User: A methionine in a loop of endoribonuclease YbeY, from Arcobacter sp. FWKO B, lies against both helices of a 71-residue minibinder.

Target: MDLDNQTNFEFDYTLINKITNELTTQEIELIITDDITIRELNKEYRKIDKATDVLSFPLENMPNAPIGTVVISVDYIVAKAKEYGHSNDEEFALLYLHGLLHLLGYDHEVDNGEQRAKEKEIIEKLNLPKSLIIRNDD

Starting binder: MSEELRRVVEAYRAAIDAVRSGRAGEFRLRETIAGHRVDLRLPDGPPADLVRRVWRAFRPLLFALSRRIRR

Structure prediction before any mutation:
Amino acid sequence: MDLDNQTNFEFDYTLINKITNELTTQEIELIITDDITIRELNKEYRKIDKATDVLSFPLENMPNAPIGTVVISVDYIVAKAKEYGHSNDEEFALLYLHGLLHLLGYDHEVDNGEQRAKEKEIIEKLNLPKSLIIRNDD
Amino acid sequence: MSEELRRVVEAYRAAIDAVRSGRAGEFRLRETIAGHRVDLRLPDGPPADLVRRVWRAFRPLLFALSRRIRR
Repeated sequence: MDLDNQTNFEFDYTLINKITNELTTQEIELIITDDITIRELNKEYRKIDKATDVLSFPLENMPNAPIGTVVISVDYIVAKAKEYGHSNDEEFALLYLHGLLHLLGYDHEVDNGEQRAKEKEIIEKLNLPKSLIIRNDD
Repeated sequence: MSEELRRVVEAYRAAIDAVRSGRAGEFRLRETIAGHRVDLRLPDGPPADLVRRVWRAFRPLLFALSRRIRR
């Protein structure tokens, strides 16, 4: 894991590591940032001038490189954790799982529910709170 | 794969090869790819730090050329 936490928030990465180990042996770049920075990325690379919770940048296979980058906004983690009564680490894990599946080729905008089903499977397998499944359905 | 993406991947591989062969100081990339000007020289340093530096220098180009950026 190539981790870049650009915030002053501290996270427990136990869930992130468990999720990664269930899904891939390949290196992932993870950037934790704020709404300002993720809005700039979204504007620059997707031409959407809005903040968002997570962005996934899948990459071509290259030597000594991660298979892609997941970018997560801490502001969304904290807000959603408060809204749904989850810990910050649980919401972080949910957003990471979503972003990692995009790097692995899942695409919920054009699939028949495969990404959502995989998210549910991993949440259940890792004994994460089932309320994350309900929140993910929102 | 687009031609621009192939050029970026080839340049990335050349930079990594220079690091791994101990010739990072000889590496220079001065090109415009996909509207991005790239002017990369590598400092002296441990190979692991140089690999990360190469990655971070190419990352904005790779993001710009990605076809599957997702939310």

What holds them together?

Model: Every structure and outcome here is computed, so even a plausible effect on binding is unmeasured. The binder's helices meet the target's Met62 loop and its acidic Asp2 and Glu29, while the tail runs past Tyr45 and Phe57 toward His102.

User: The first design makes R59M and F63M. The binder's Arg59 forms a salt bridge with target Glu29, and its Phe63 packs against Tyr45, Phe57 and Thr69. What happens?

Model: The pair is predicted to be deleterious. The binder shifts, its Met59 touching target Ile31 and its Met63 touching Leu41, Tyr45 and Phe57. Flexible methionines probably compensate poorly for a charge pair and an aromatic ring.

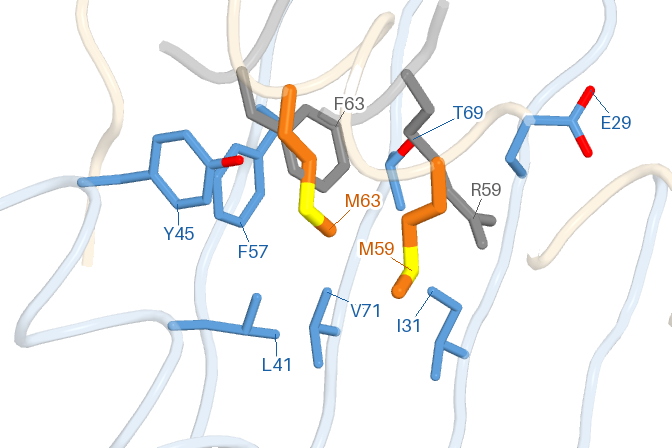
R59M and F63M near target Glu29, Tyr45 and Phe57, with old side chains gray, new ones orange and target residues blue. These views use one predicted model apiece and draw its polar contacts as dashes; some don't hold up in repeat predictions, and the text doesn't count them.

User: What about R56T with F63Y? The binder's Arg56 pairs with target Asp2.

Model: The prediction is again deleterious. Binder Tyr63 keeps the ring's contacts, adds target Leu59 and hydrogen-bonds to Thr69, but binder Thr56 has no steady partner. The missing salt bridge may outweigh those gains.

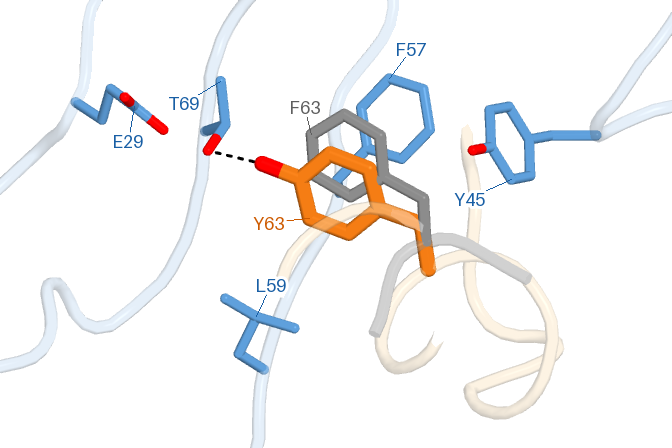
F63Y beside target Tyr45, Phe57, Leu59 and Thr69.

User: And F63Y with V9Y, where the binder's Val9 rests on target Met62?

Model: This too is predicted to be deleterious. Binder Tyr9 adds target Pro63, which binder Arg13 loses, and Tyr63 makes no hydrogen bond. Both designs with F63Y fall behind, hinting that the hydroxyl is unwelcome, though neither isolates it.

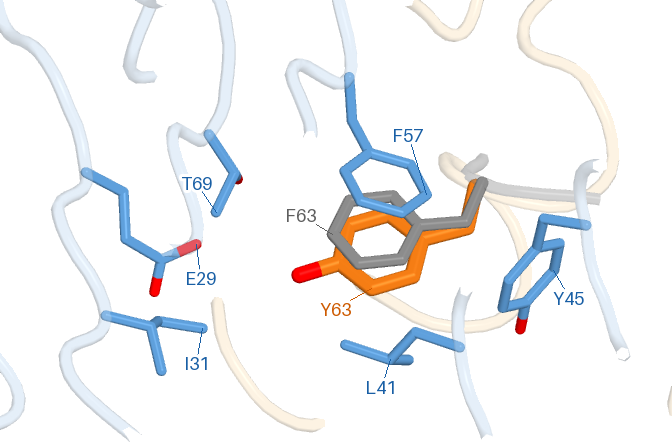
F63Y near target Tyr45, Phe57 and Thr69.

User: Next are L62W, A64V and I69F. Binder Leu62 touches target Met62, binder Ala64 touches Tyr45, and binder Ile69 lies on Tyr45, Arg46 and Phe57.

Model: Enlarging all three is predicted to be deleterious. The tryptophan adds target Leu59, the valine only grazes Tyr45, and the phenylalanine keeps the same partners. The extra bulk seems to buy little.

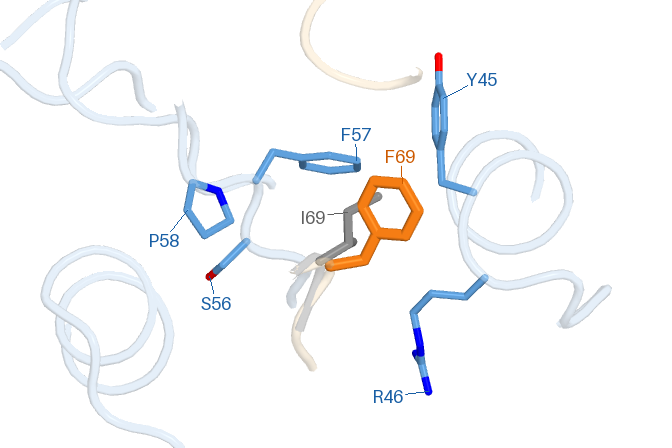
I69F against target Tyr45, Arg46 and Phe57.

User: How about W55R with L62F? The binder's Trp55 hydrogen-bonds to target Glu29 and packs on it, Leu59, Ala65 and Pro66.

Model: Together they are predicted to be beneficial, and both enter the parent sequence. The pose moves: binder Arg55 forms salt bridges with target Asp2 and Glu27, while binder Phe62 lies on Leu59 and Pro66. Plausibly the arginine suits the acidic patch while the new ring takes over some of the tryptophan's packing.

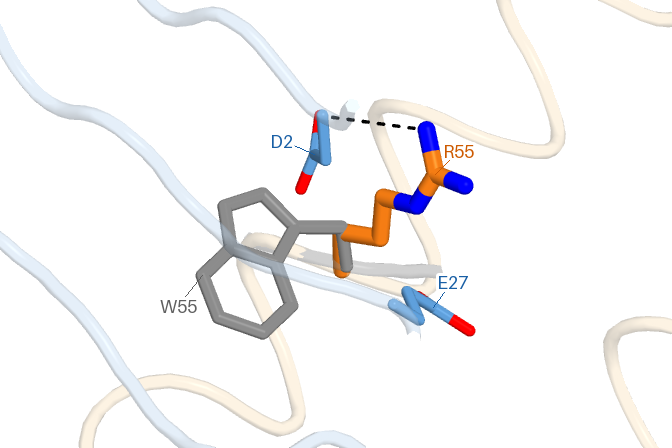
W55R near target Asp2 and Glu27, with the old binder laid onto the new pose.

User: Then L5I and Y12N? Binder Leu5 now touches target Leu59, Glu60 and Met62, and binder Tyr12 packs and hydrogen-bonds with Glu27.

Model: The predicted effect is strongly deleterious. No reliable pose emerges, so new contacts cannot be described. Losing the tyrosine ring or branching position 5 near the backbone might unsettle the first helix.

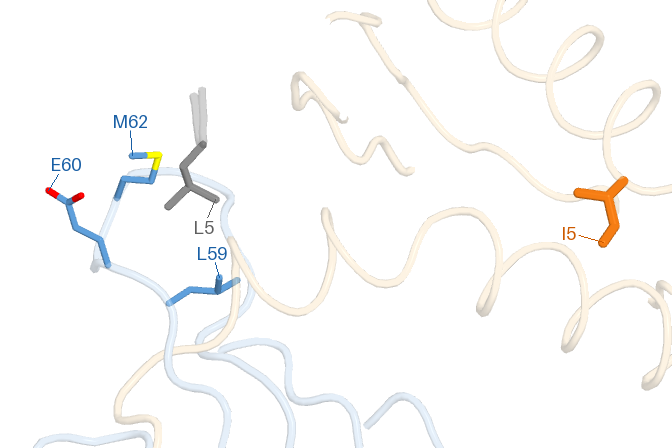
L5I near target Leu59, Glu60 and Met62, with the variant laid onto the earlier pose.

User: Suppose that tyrosine changes by Y12R, alongside R56K. Binder Arg56 at this point only brushes target Asp4.

Model: This is predicted to be neutral, and the parent sequence stays. Binder Arg12 pairs with target Glu27 and Glu29, and binder Lys56 with Asp4. However, the binder's Arg13 and Arg59 lose their bridges to those same glutamates, so the charges may simply trade partners.

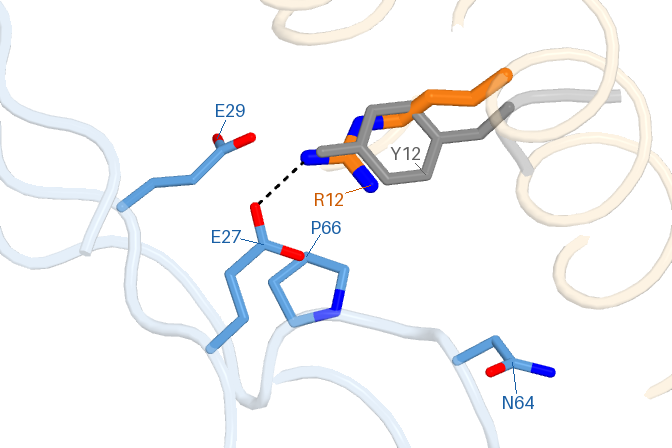
Y12R near target Glu27 and Glu29.

User: What if L5A and Y12A trim the side chains that meet the target's Met62 loop and Glu27?

Model: Trimming is predicted to be deleterious. Neither alanine holds a steady contact, and binder Arg13 releases target Glu27 and Asn64. At least one of the larger side chains appears to help seat this helix.

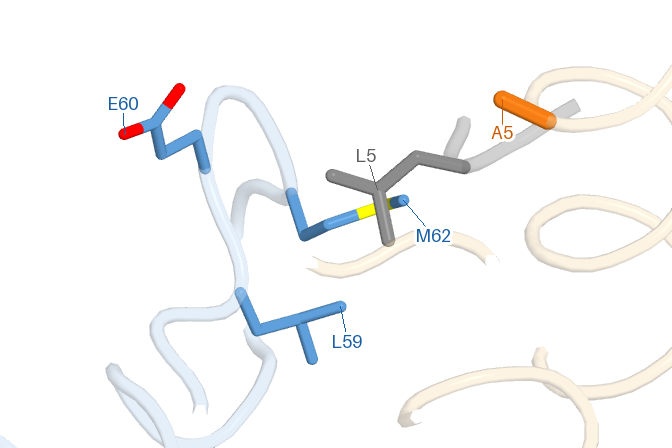
L5A near target Leu59, Glu60 and Met62.

User: Consider I16M, P43D and I69P. Of these binder residues, only Ile69 has steady contacts, with target Tyr45, Arg46 and Phe57.

Model: The trio is predicted to be beneficial and is carried forward. Binder Pro69 keeps all three partners, Met16 grazes target Asn64, and Asp43 stays off the interface. Binder Tyr12 gains contacts with target Met62 and Asn64, while Leu5 leaves Met62. Proline may stiffen the tail in a useful shape, but the credit cannot be divided.

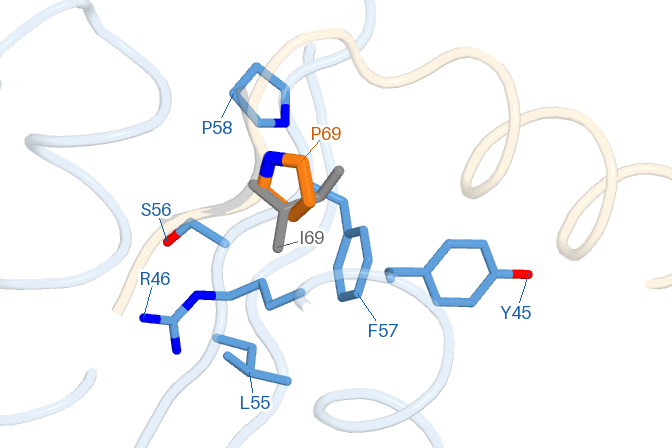
I69P against target Tyr45, Arg46 and Phe57.

User: What do E10R and R13L do? Neither binder residue currently has a steady partner.

Model: They are predicted to be deleterious. Binder Leu13 picks up target Pro63, and Arg10 remains unengaged. The contacts do not explain the decline.

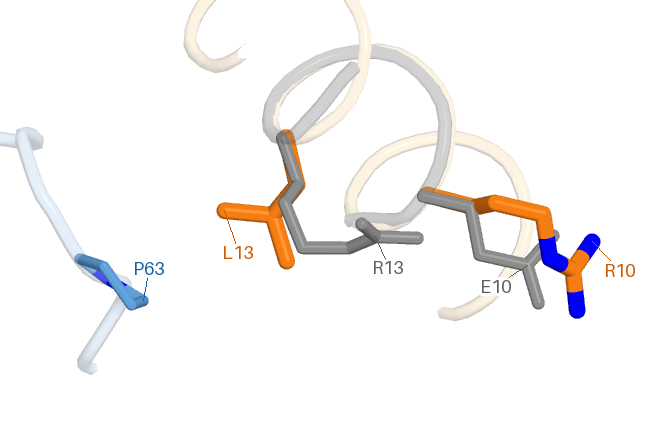
R13L and E10R near target Pro63.

User: In the tail, what about S66E and R71Y? Binder Ser66 touches target Phe57 and hydrogen-bonds to the Pro58 backbone, and binder Arg71 bridges to Asp53 and Asp138.

Model: A deleterious effect is predicted. Binder Tyr71 packs on target Arg46 and retains a backbone hydrogen bond to His102, but both salt bridges vanish. Binder Glu66 bonds to the backbone of target Glu60, bringing like charges close. Either electrostatic change could be costly.

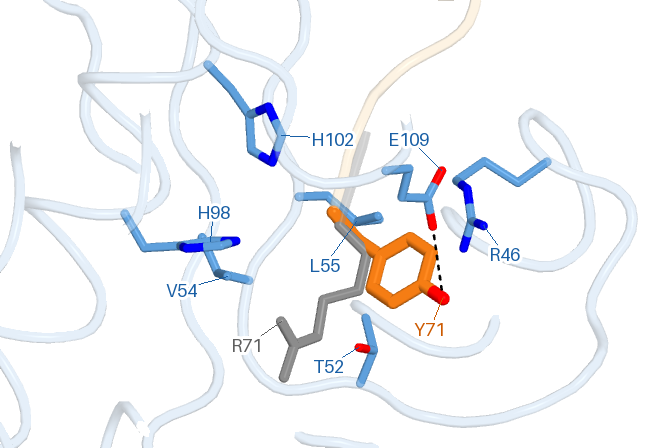
R71Y near target Arg46, His98 and His102.

User: And E10R and R13L together with R20L, where binder Arg20 scarcely reaches target Asn64?

Model: That combination is also predicted to be deleterious. Binder Leu13 again meets target Pro63, and Leu20 only skims Asn64. The cause remains unclear from the contacts.

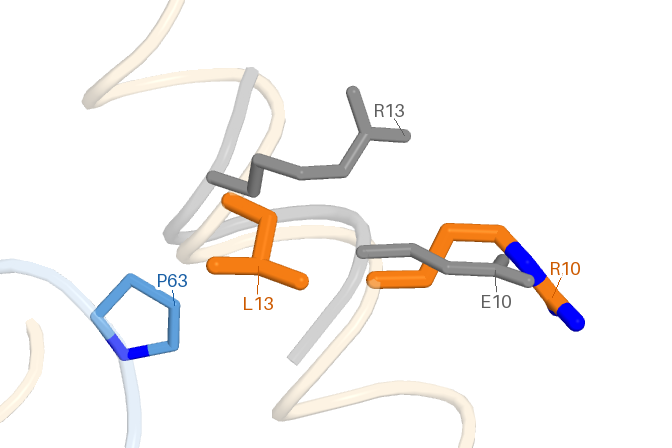
R13L and E10R with target Pro63.

User: How do V9I and L65F fare? Binder Val9 packs on target Met62, which binder Leu65 touches lightly.

Model: They are predicted to be strongly deleterious. Binder Ile9 adds target Ala65 and Phe65 grazes Leu59, but binder Tyr12 loses its hold on Met62 and Asn64. Added bulk may disturb how the helices fit around this loop.

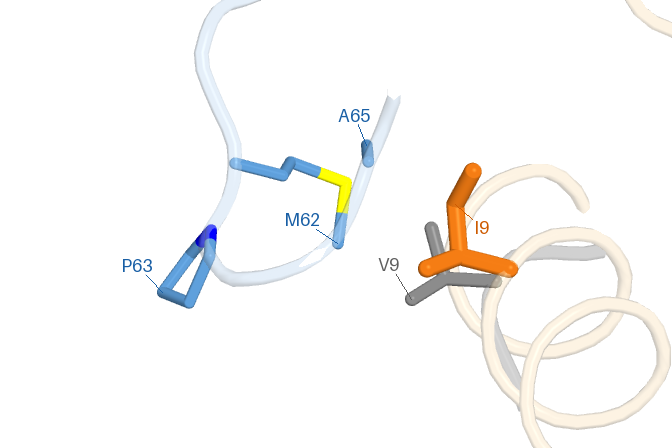
V9I near target Met62, Pro63 and Ala65, with the old binder laid onto the new pose.

User: What about V8G with R13L? Binder Val8 also packs on target Met62, while Arg13 has no steady contact.

Model: This design is predicted to be beneficial and becomes the parent sequence. Binder Gly8 loses the contact, but Leu13 lies on target Pro63, Tyr12 hydrogen-bonds to the Pro63 backbone, and Met16 packs on Asn64. Removing the valine may let the loop settle closer. Since R13L also appears in two less favorable designs, either E10R hurts those or V8G helps this one, or both.

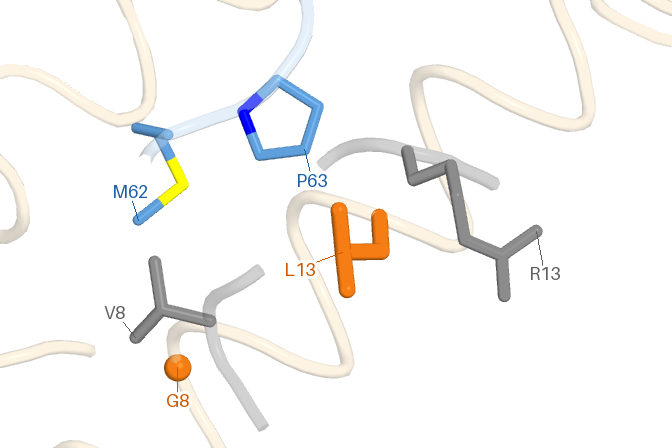
R13L and V8G near target Met62 and Pro63.

User: Then M16Y and H36R? Binder Met16 rests on target Asn64, and binder His36 hydrogen-bonds to Glu44.

Model: Deleterious is the prediction here. Binder Tyr16 still meets target Asn64 and binder Arg36 forms a salt bridge with Glu44, but binder Arg56 loses its bridge to Asp4. That loss may cancel any gain.

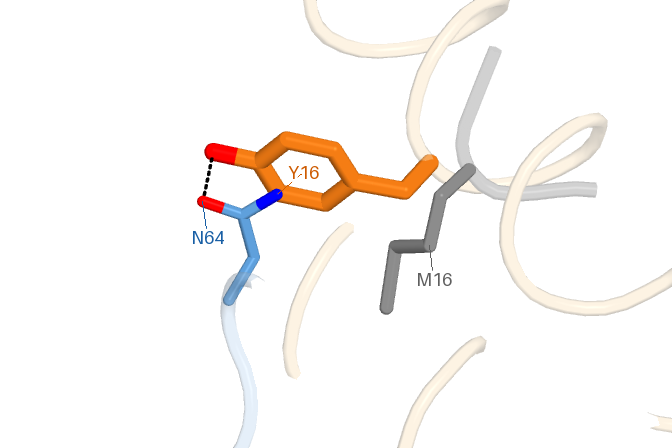
M16Y beside target Asn64.

User: And S66A with P69R? Binder Ser66 bonds to the target's Pro58 backbone, and binder Pro69 covers Tyr45, Arg46 and Phe57.

Model: The exchange is predicted to be neutral and is not kept. Binder Ala66 packs on target Phe57 and Pro58, while binder Arg69 retains only Phe57. A new salt bridge from binder Arg67 to target Glu60 may offset the losses.

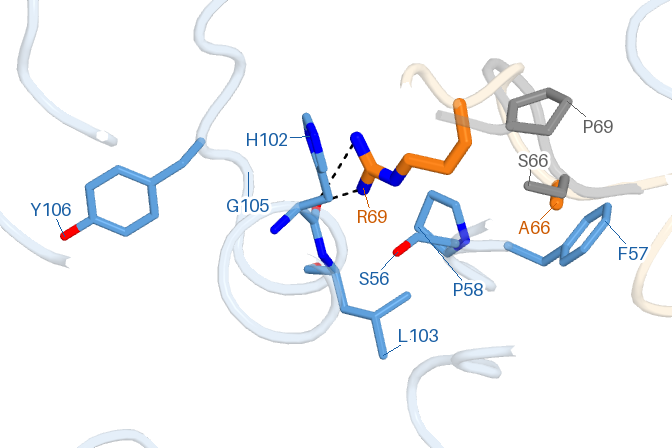
P69R and S66A near target Ser56, Phe57 and Pro58.

User: Which design is best overall, and what does this target want?

Model: The best carries V8G, R13L, I16M, P43D, W55R, L62F and I69P. It is predicted to be far better than the start, with a confidently modelled interface.

Final binder: MSEELRRGVEAYLAAMDAVRSGRAGEFRLRETIAGHRVDLRLDDGPPADLVRRVRRAFRPLFFALSRRPRR

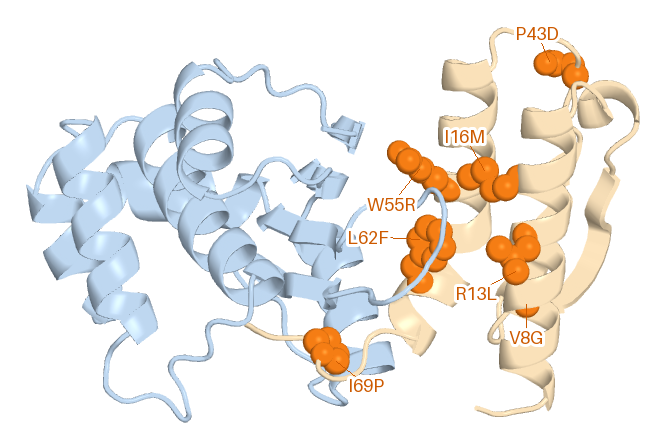
The final complex, with the target pale blue, the binder pale orange and the changed side chains as orange spheres.

The predictions favor positive side chains at binder positions 55, 56 and 59, facing target Asp2, Asp4, Glu27 and Glu29. They favor phenylalanines at 62, against the Met62 loop, and at 63, against Tyr45 and Phe57. That loop also suits binder Val9, Tyr12, Leu13 and Met16, with glycine at 8. In the tail, binder Ser66 and Pro69 fit beside target Phe57, although alanine and arginine together do about as well. Binder Arg70, never varied, pairs backbones with target Ser56 and bridges to Asp107 and Glu109, while Arg71 meets Asp53.

Because substitutions always come in groups, the warnings are tentative. The predictions disfavor neutralizing binder positions 56, 59 or 71, shrinking Tyr12, enlarging Val9 or Leu65, and placing an acid next to target Glu60.